Side-chain swaps in a nanobody against a bacterial four-helix bundle protein

The target is a four-helix bundle protein from bacteria.

Target sequence: MPKENILLDKSLQFAGRIVKLYKYLITTHKENIISKQIIRSGTSIGANINEGNYGSSRADFIAKMQIAQKETAETEYWIRLLHLSKYINEKEYEGLLKDCLDIKNLLTASLKTAKNINKLQ

Starting nanobody, numbered sequentially rather than by an antibody scheme: EVQLVESGGGLVQPGGSLRLSCAASDYLSSFIDMGWYRQAPGKGREFVAAIDSGGSTDYADSVKGRFTISRDNSKNTVYLQMNSLRAEDTAVYYCAAISRSNPAREYWGQGTQVTVSS

Computed backbone of the complex, before any changes:
């Protein structure tokens, strides 16, 4: 609580949720293909955000946030596919999708600010 | 909470110089970018200069060659050295920063008045 990093906190919580989803898919449904894709993309979001916080320049920050943005888009696709394929129920789908889209929106806002320093209001 | 406090504004004759300071409440390394913006009466806020955490600088065309942005990490302060001042530089000058910890949010100081008048 004392040191707030909203994007890092949300992406780490989401990564934890993706780990739980991975375990559920492999143990309950014996689903071992889509689960491997979503665990990689879903945990890479926060990993890239974290790396961006240790970069020495605005350009490096932007590059890492852009990678996180792409991983978020991929993860959104896997969530929708898992729901379409009946591996997750409606409530799980809505919760996962909301968390993913919240991160997507925060990344978009962060990139807009960082890319447009000459137009800050 | 990040706080930015500007100082160094004042009245100066055309062709004169002034140095603005922006003291931050946190280490400068906690920001990905810091910069100066200005707003003249009846006009929108416009970009003046910026310096990123790696030391790379950027300037508006209207101030290139006359203004220099710099920083002193030991004082958590960013400076704007303004030389060859013109009447059109008259404005309230604001310091702004983008934090690594909340990069979607911009932080702004309250501004310092610069008046260039003969």
């Amino acid at each position: 609580m004392p040191k707030e990093n909203i994007l890092l906190d949300k992406s780490l919580q989401f990564a934890g949720r993706i780990v739980k989803l991975y375990k559920y898919l492999i143990t309950t449904h014996k689903e071992n293909i889509i689960s491997k894709q979503i665990i990689r993309s879903g945990t890479s979001i926060g990993a890239n955000i974290n790396e961006g916080n240790y970069g020495s320049s605005r350009a490096d920050f932007i590059a890492k946030m852009q990678i996180a943005q792409k991983e978020t888009a991929e993860t959104e696709y896997w969530i929708r596919l898992l729901h379409l394929s009946k591996y997750i129920n409606e409530k799980e789908y809505e919760g996962l999708l909301k968390d993913c889209l919240d991160i997507k929106n925060l990344l978009t806002a962060s990139l807009k600010t960082a890319k447009n320093i000459n137009k800050l209001q | 909470e990040v706080q930015l406090v500007e100082s160094g504004g004042g009245l100066v004759q055309p062709g004169g110089s002034l140095r603005l300071s922006c003291a931050a409440s946190d280490y400068l390394s906690s920001f990905i970018d810091m910069g100066w913006y200005r707003q003249a009466p009846g006009k929108g806020r416009e970009f003046v200069a910026a310096i990123d955490s790696g030391g790379s600088t950027d300037y508006a065309d209207s101030v290139k060659g006359r203004f220099t942005i710099s920083r002193d990490n030991s004082k958590n302060t960013v400076y704007l050295q303004m030389n060859s001042l013109r009447a059109e530089d008259t404005a309230v000058y604001y310091c702004a920063a983008i934090s690594r910890s909340n990069p979607a949010r911009e932080y702004w100081g309250q501004g310092t008045q610069v008046t260039v008048s003969s």

All structures and outcomes here are model predictions, untested by experiment.

Step 1. With the CDR3 swaps N102S, A104Y, R105S and E106A, the binder should hold the target more tightly than the starting design. A104 rests only on target A109, whereas Y104 spreads across I6, L106 and A109 and adds a backbone hydrogen bond to T113. A106 keeps the contact with target L120, S105 grazes T113, and position 102 makes no lasting contact either way. Covering nonpolar surface with a ring is a plausible source of the gain, though no swap is isolated. All four carry forward as the incumbent, the best design so far.

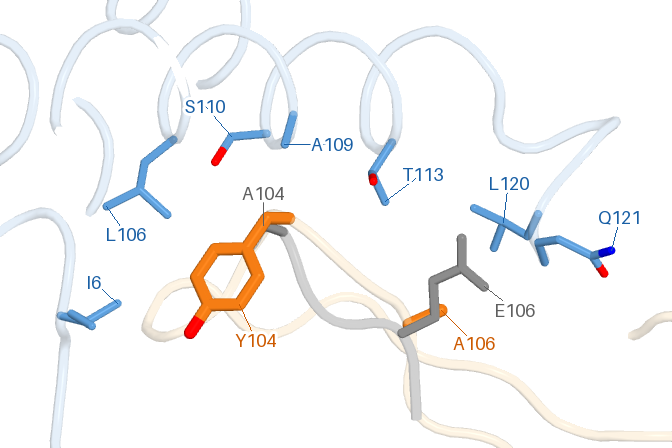
A104Y and E106A, old side chains gray and new ones orange, with target residues including I6, L106, A109 and L120 in blue. Here and below, any dashes link polar atoms that lie close in one sampled model; only those that persist from model to model count as bonds in the text.

Step 2. On swapping in D52T and S53Y in CDR2 with R100N and P103Y in CDR3, predicted binding drops sharply. In the incumbent, binder residues 52, 53 and 100 hydrogen-bond to the target backbone from G55 to R58, and P103 lies against target F61 and S110. The variant has no reliable pose, so the loss cannot be traced to any one contact.

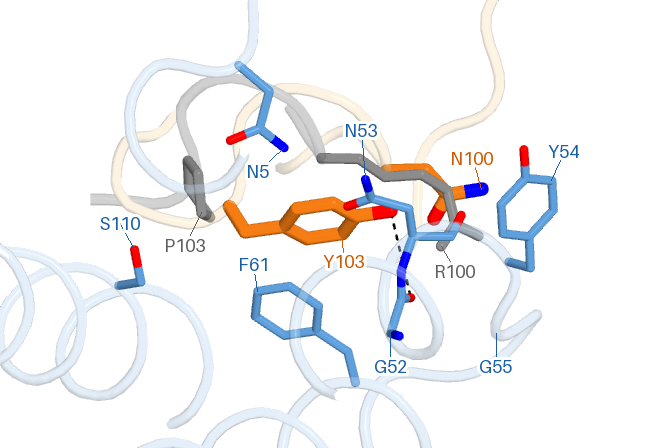
R100N and P103Y with target N53, G55, F61 and S110.

Step 3. The set D26E, D52Y, S101Y and Y104R probably makes a much worse binder. It alters the CDR1 salt bridge to target K3, the CDR2 bond to the backbone of target R58, and CDR3 contacts with E4 and N5. It also puts a charge where a ring covered target I6, L106 and A109. Any of these could matter, but no dependable complex emerges to distinguish them.

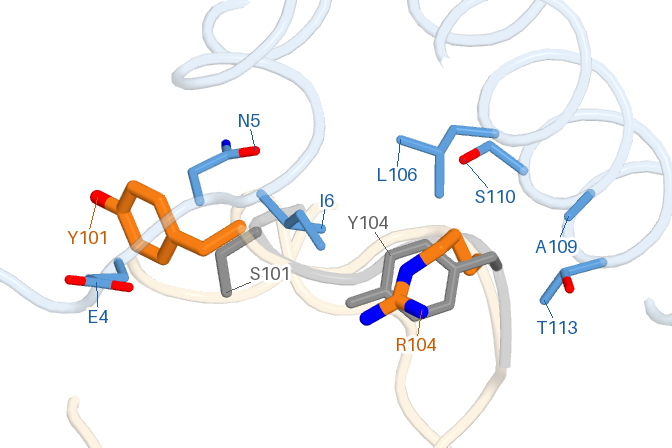
Y104R and S101Y with target E4, N5, I6, L106 and A109.

Step 4. Computed against the incumbent, D33T with R100G is strongly negative for binding. D33, in CDR1, forms a salt bridge with target R58, and binder R100 bonds to the backbone of target G55. Threonine has no charge and glycine no side chain, so both interactions are presumably forfeited, although the variant cannot be placed with confidence.

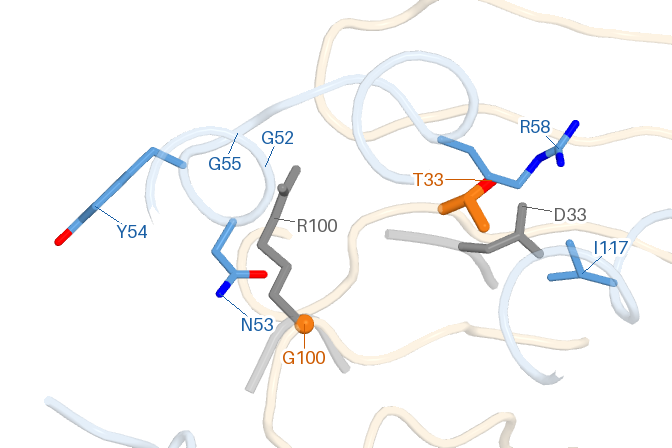
R100G and D33T with target N53, G55, R58 and I117.

Step 5. The A106L variant should bind far less tightly than the incumbent. A106 in CDR3 touches target L120, and a larger nonpolar group might seem a natural partner, yet no credible pose results. Glutamate occupies this position in the starting design, so size alone is an incomplete explanation; leucine's branching may be what fits poorly.

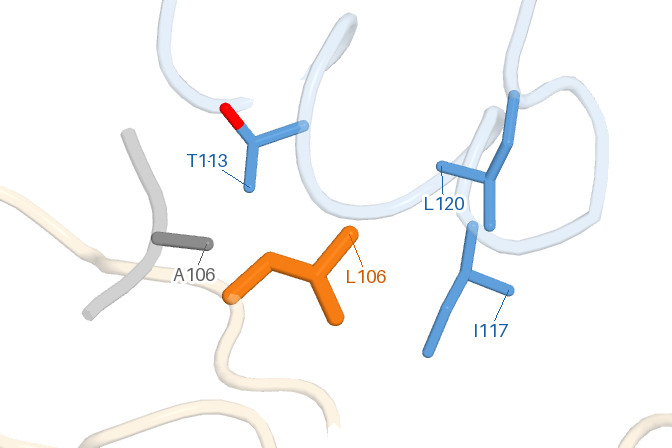
A106L with target T113, I117 and L120.

Step 6. With D33F, predicted binding goes up. The salt bridge to target R58 disappears, but the ring still lies against that arginine and also reaches target I117 and L120, while binder I32 gains contact with R58. An aromatic face can pair with both an arginine and aliphatic side chains, which apparently serves this mixed surface better than a carboxylate does. F33 joins the incumbent.

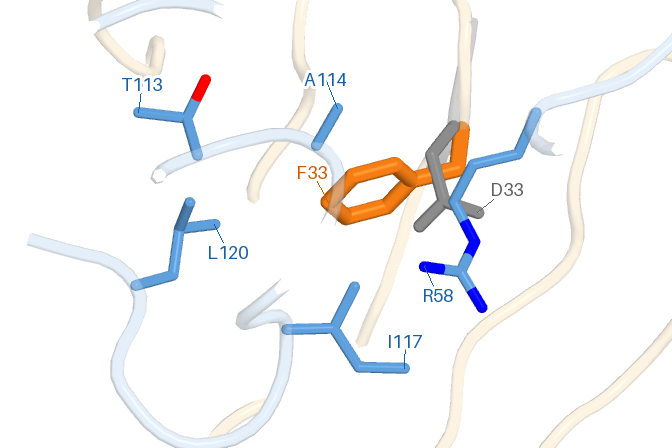
D33F with target R58, I117 and L120.

Step 7. The CDR3 combination R100P, S101N, Y104W and S105G is probably a much worse binder. Proline stays against target N53 but cannot supply arginine's hydrogen bonds to the backbone of G52 and G55. N101 only brushes target K3, E4 and N5, and G105, like serine, hardly meets T113. W104 retains target L106 and A109 and adds I6 and a backbone bond to T113. The lost bonds, or altered loop flexibility from proline and glycine, may outweigh those additions.

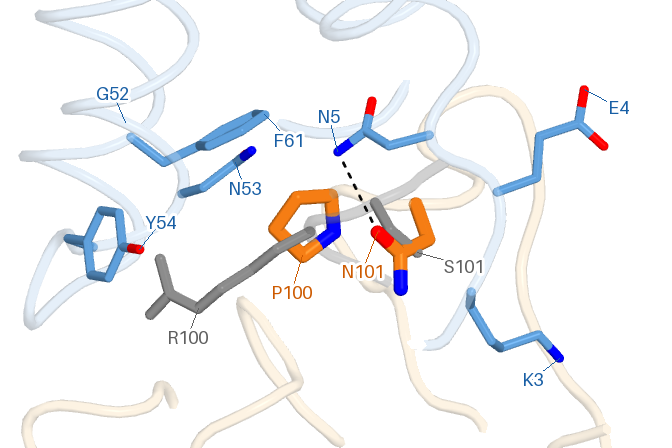
R100P and S101N with target K3, N5, G52 and N53.

Step 8. Computed against the incumbent, S101I is about flat for binding. Isoleucine meets target K3 and N5 just as serine does, and these polar loop residues probably offer little reward for extra hydrocarbon. Binder Y104 picks up contacts with target S110 and the L7 backbone, without evident benefit. Serine stays.

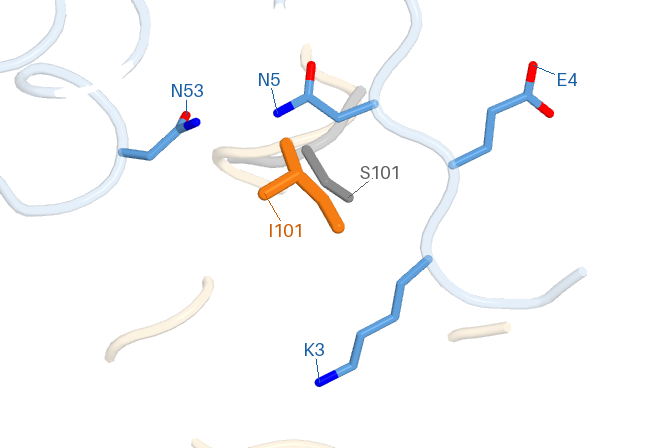
S101I with target K3, E4 and N5.

Step 9. The variant carrying S101L and S105E should bind far less tightly than the incumbent. Locally little changes: L101 rests on target K3 and N5, and E105 skims T113. Elsewhere, binder I98 gains target I117, but binder I32, F33 and F47 lose R58, L120 and I117 respectively. That loosening may account for the decline, though the local contacts do not reveal which swap causes it.

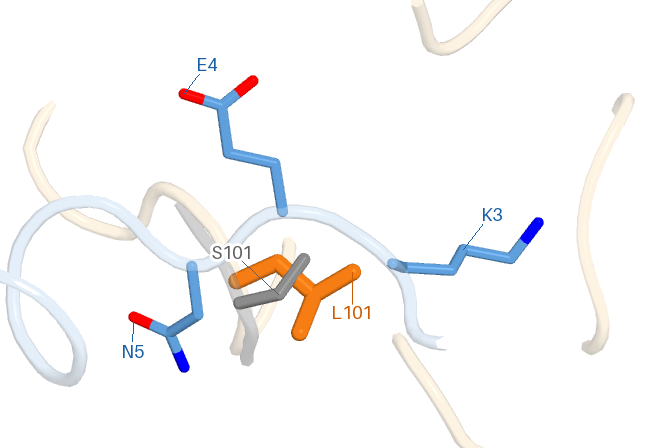
S101L with target K3, E4 and N5.

Step 10. With I98L and R100Y in CDR3, predicted binding rises. The contact at position 98 moves from target L120 to the helical residues T113 and A114. Tyrosine gives up arginine's bond to target G52, but keeps the G55 backbone bond and the N53 contact, and adds packing against F61. It seems to suit a site offering both backbone polarity and an aromatic neighbour, although the credit belongs to the pair. Both swaps enter the incumbent.

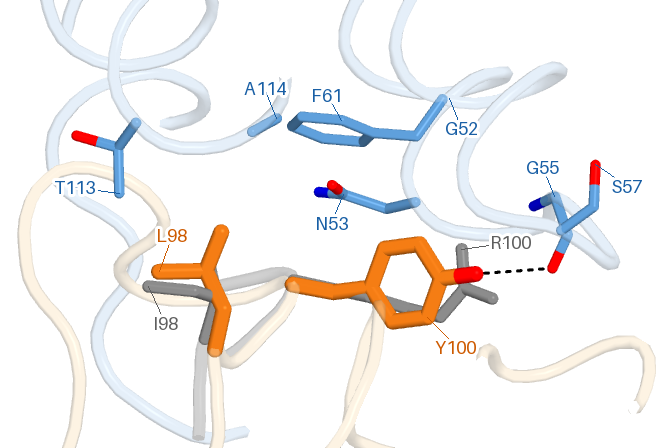
R100Y and I98L with target N53, G55, F61, T113 and A114.

Step 11. Together, I32L, L98M, Y100R and Y104A probably give a much worse binder. L32 adds target A114, and M98 adds F61 and S110. However, R100 regains the G52 bond while losing F61, and A104 leaves L106 and scarcely reaches A109 and T113. Binder P103 also parts from F61, and binder S53 loses its bond to S57. The wider aliphatic contacts apparently do not make up for removing both tyrosines.

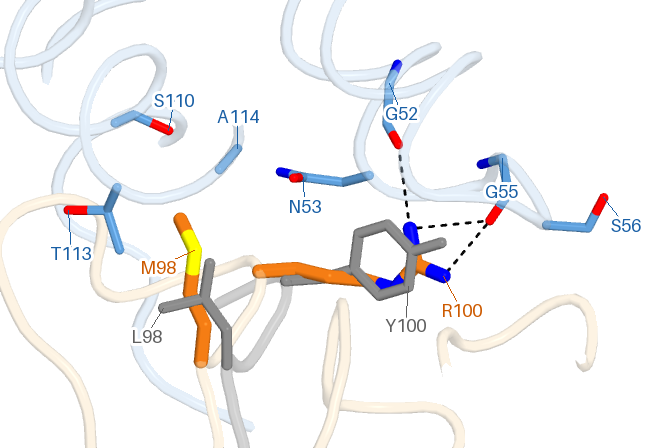
Y100R and L98M with target G52, N53, G55, T113 and A114.

Step 12. Computed against the incumbent, D52S is heavily negative for binding. The CDR2 aspartate nestles against target S57 and R58 and hydrogen-bonds to the R58 backbone. Serine bonds instead to the backbone of G55 and S56, and the pose shifts. Target R58 now forms a salt bridge with framework D58 of the binder, while binder I32, F33 and F47 lose R58, L120 and I117 respectively. D52 thus appears to set the alignment on which distant packing depends.

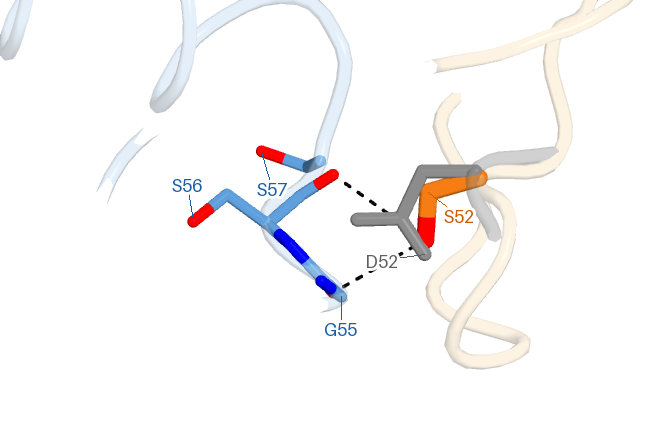
D52S with target G55, S56 and S57, the old binder laid onto the new pose.

Step 13. The G54S variant should bind about as well as the incumbent. This CDR2 position makes a backbone-to-backbone hydrogen bond with target S56, which serine preserves while adding a contact with S57. A small side chain seems tolerable because the main chain does the work. Glycine is retained.

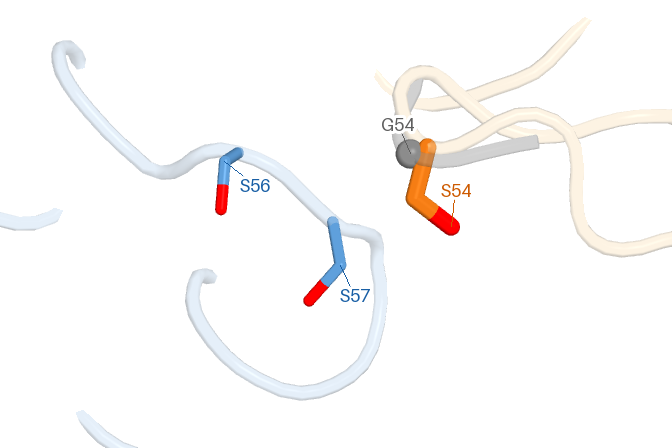
G54S with target S56 and S57.

Step 14. With D52E, predicted binding falls steeply. Glutamate keeps the charge and the contact with target S57, but loses both the packing and the backbone bond at R58. Binder S53 no longer bonds to S57, and binder F33 and F47 again lose L120 and I117. One extra methylene is enough, suggesting that the site needs aspartate's exact reach and not merely an acid.

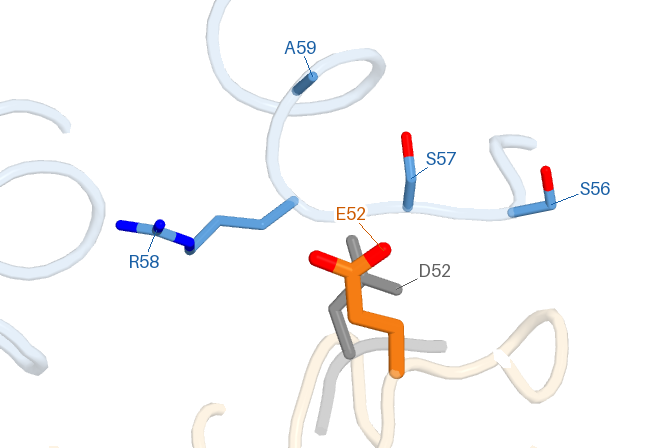
D52E with target S56, S57, R58 and A59.

Step 15. The set I32T, D52I, S101V and S105Y is probably a much worse binder. T32 holds target F61 but not R58, and I52 touches only S57, its side chain unable to hydrogen-bond. V101 trades target N5 for K3, and Y105 makes only glancing contact with T113. The pose moves much as with D52S: binder D58 pairs with target R58, and binder F33 and F47 slip off L120 and I117. The resemblance points to position 52 without clearing the other swaps.

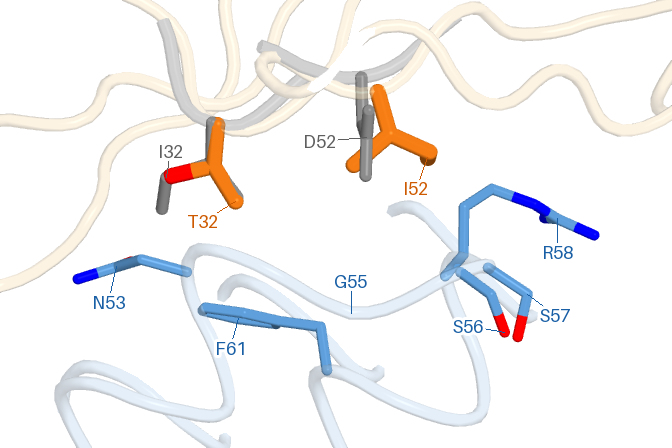
D52I and I32T with target S57, R58 and F61, the old binder laid onto the new pose.

Step 16. Computed against the incumbent, P103R is negative for binding. Proline sits against target F61 and S110, whereas arginine finds no stable partner, though binder Y104 takes up S110. The compact ring probably fits this spot, and may brace CDR3, better than a long charged chain. Proline remains.

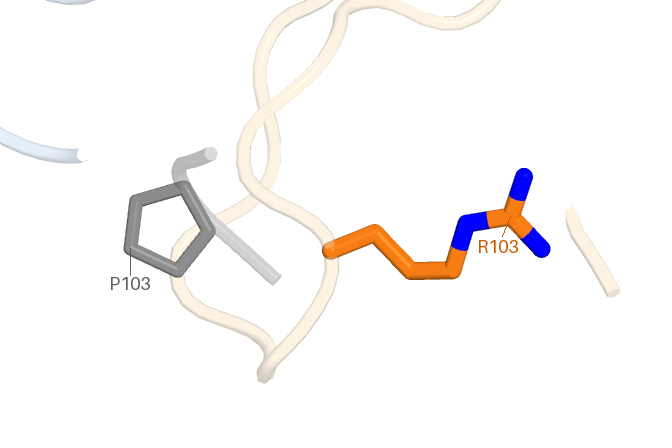
P103R, the old binder laid onto the new pose, with no target residue near enough to be drawn.

Step 17. The variant with D52K, S53Q, L98G and Y104D should bind far less tightly than the incumbent. It replaces the CDR2 side chains bonded to the backbone of target S57 and R58, strips the leucine from T113 and A114, and substitutes an acid for the ring on L106. No trustworthy pose is found, so the individual costs are unknown.

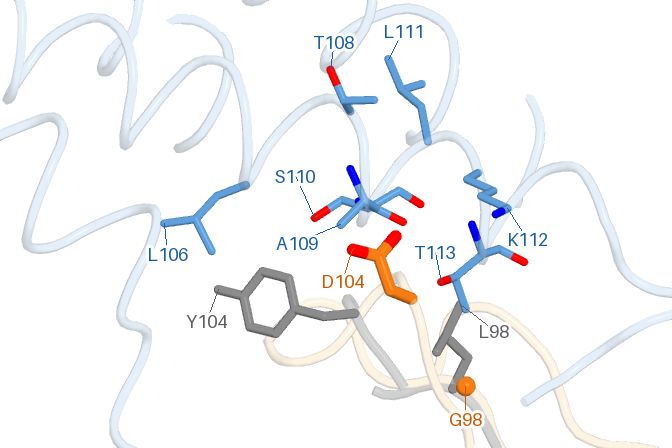
Y104D and L98G with target L106, A109, S110 and T113, the variant laid onto the earlier design's pose.

The best design overall comes from step 10 and carries D33F, I98L, R100Y, N102S, A104Y, R105S and E106A. It is predicted to bind far better than the start, with moderate confidence in its modelled interface.

Final sequence: EVQLVESGGGLVQPGGSLRLSCAASDYLSSFIFMGWYRQAPGKGREFVAAIDSGGSTDYADSVKGRFTISRDNSKNTVYLQMNSLRAEDTAVYYCAALSYSSPYSAYWGQGTQVTVSS

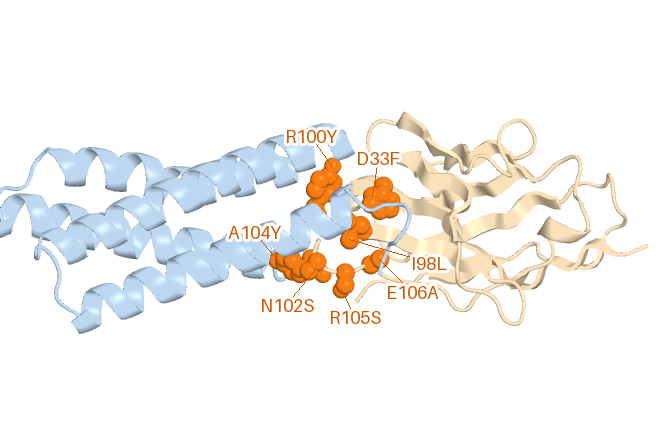
The final complex, target pale blue and binder pale orange, with side chains that differ from the start as orange spheres.

Against this target, the predictions favor precise polar contacts beside broad nonpolar packing. The target backbone from G55 to R58 takes hydrogen bonds from binder D52, S53, G54 and Y100. Position 52 calls for aspartate, since even serine or glutamate alone is costly. Target R58, I117 and L120 suit an aromatic at binder position 33, supported by framework Y37, F47 and W108 along the target's C-terminal stretch.

In CDR3, the favored residues are leucine at 98 against target T113 and A114, tyrosine at 100 against N53 and F61, proline at 103 against F61 and S110, and tyrosine at 104 against L106. Those at 98, 100 and 104 are supported only in combination with other swaps. Serine at 54 and isoleucine at 101 are tolerated without predicted gain. The predictions argue against replacing D52, against arginine at 103 and leucine at 106, and against counting a new salt bridge as progress when the surrounding packing is lost.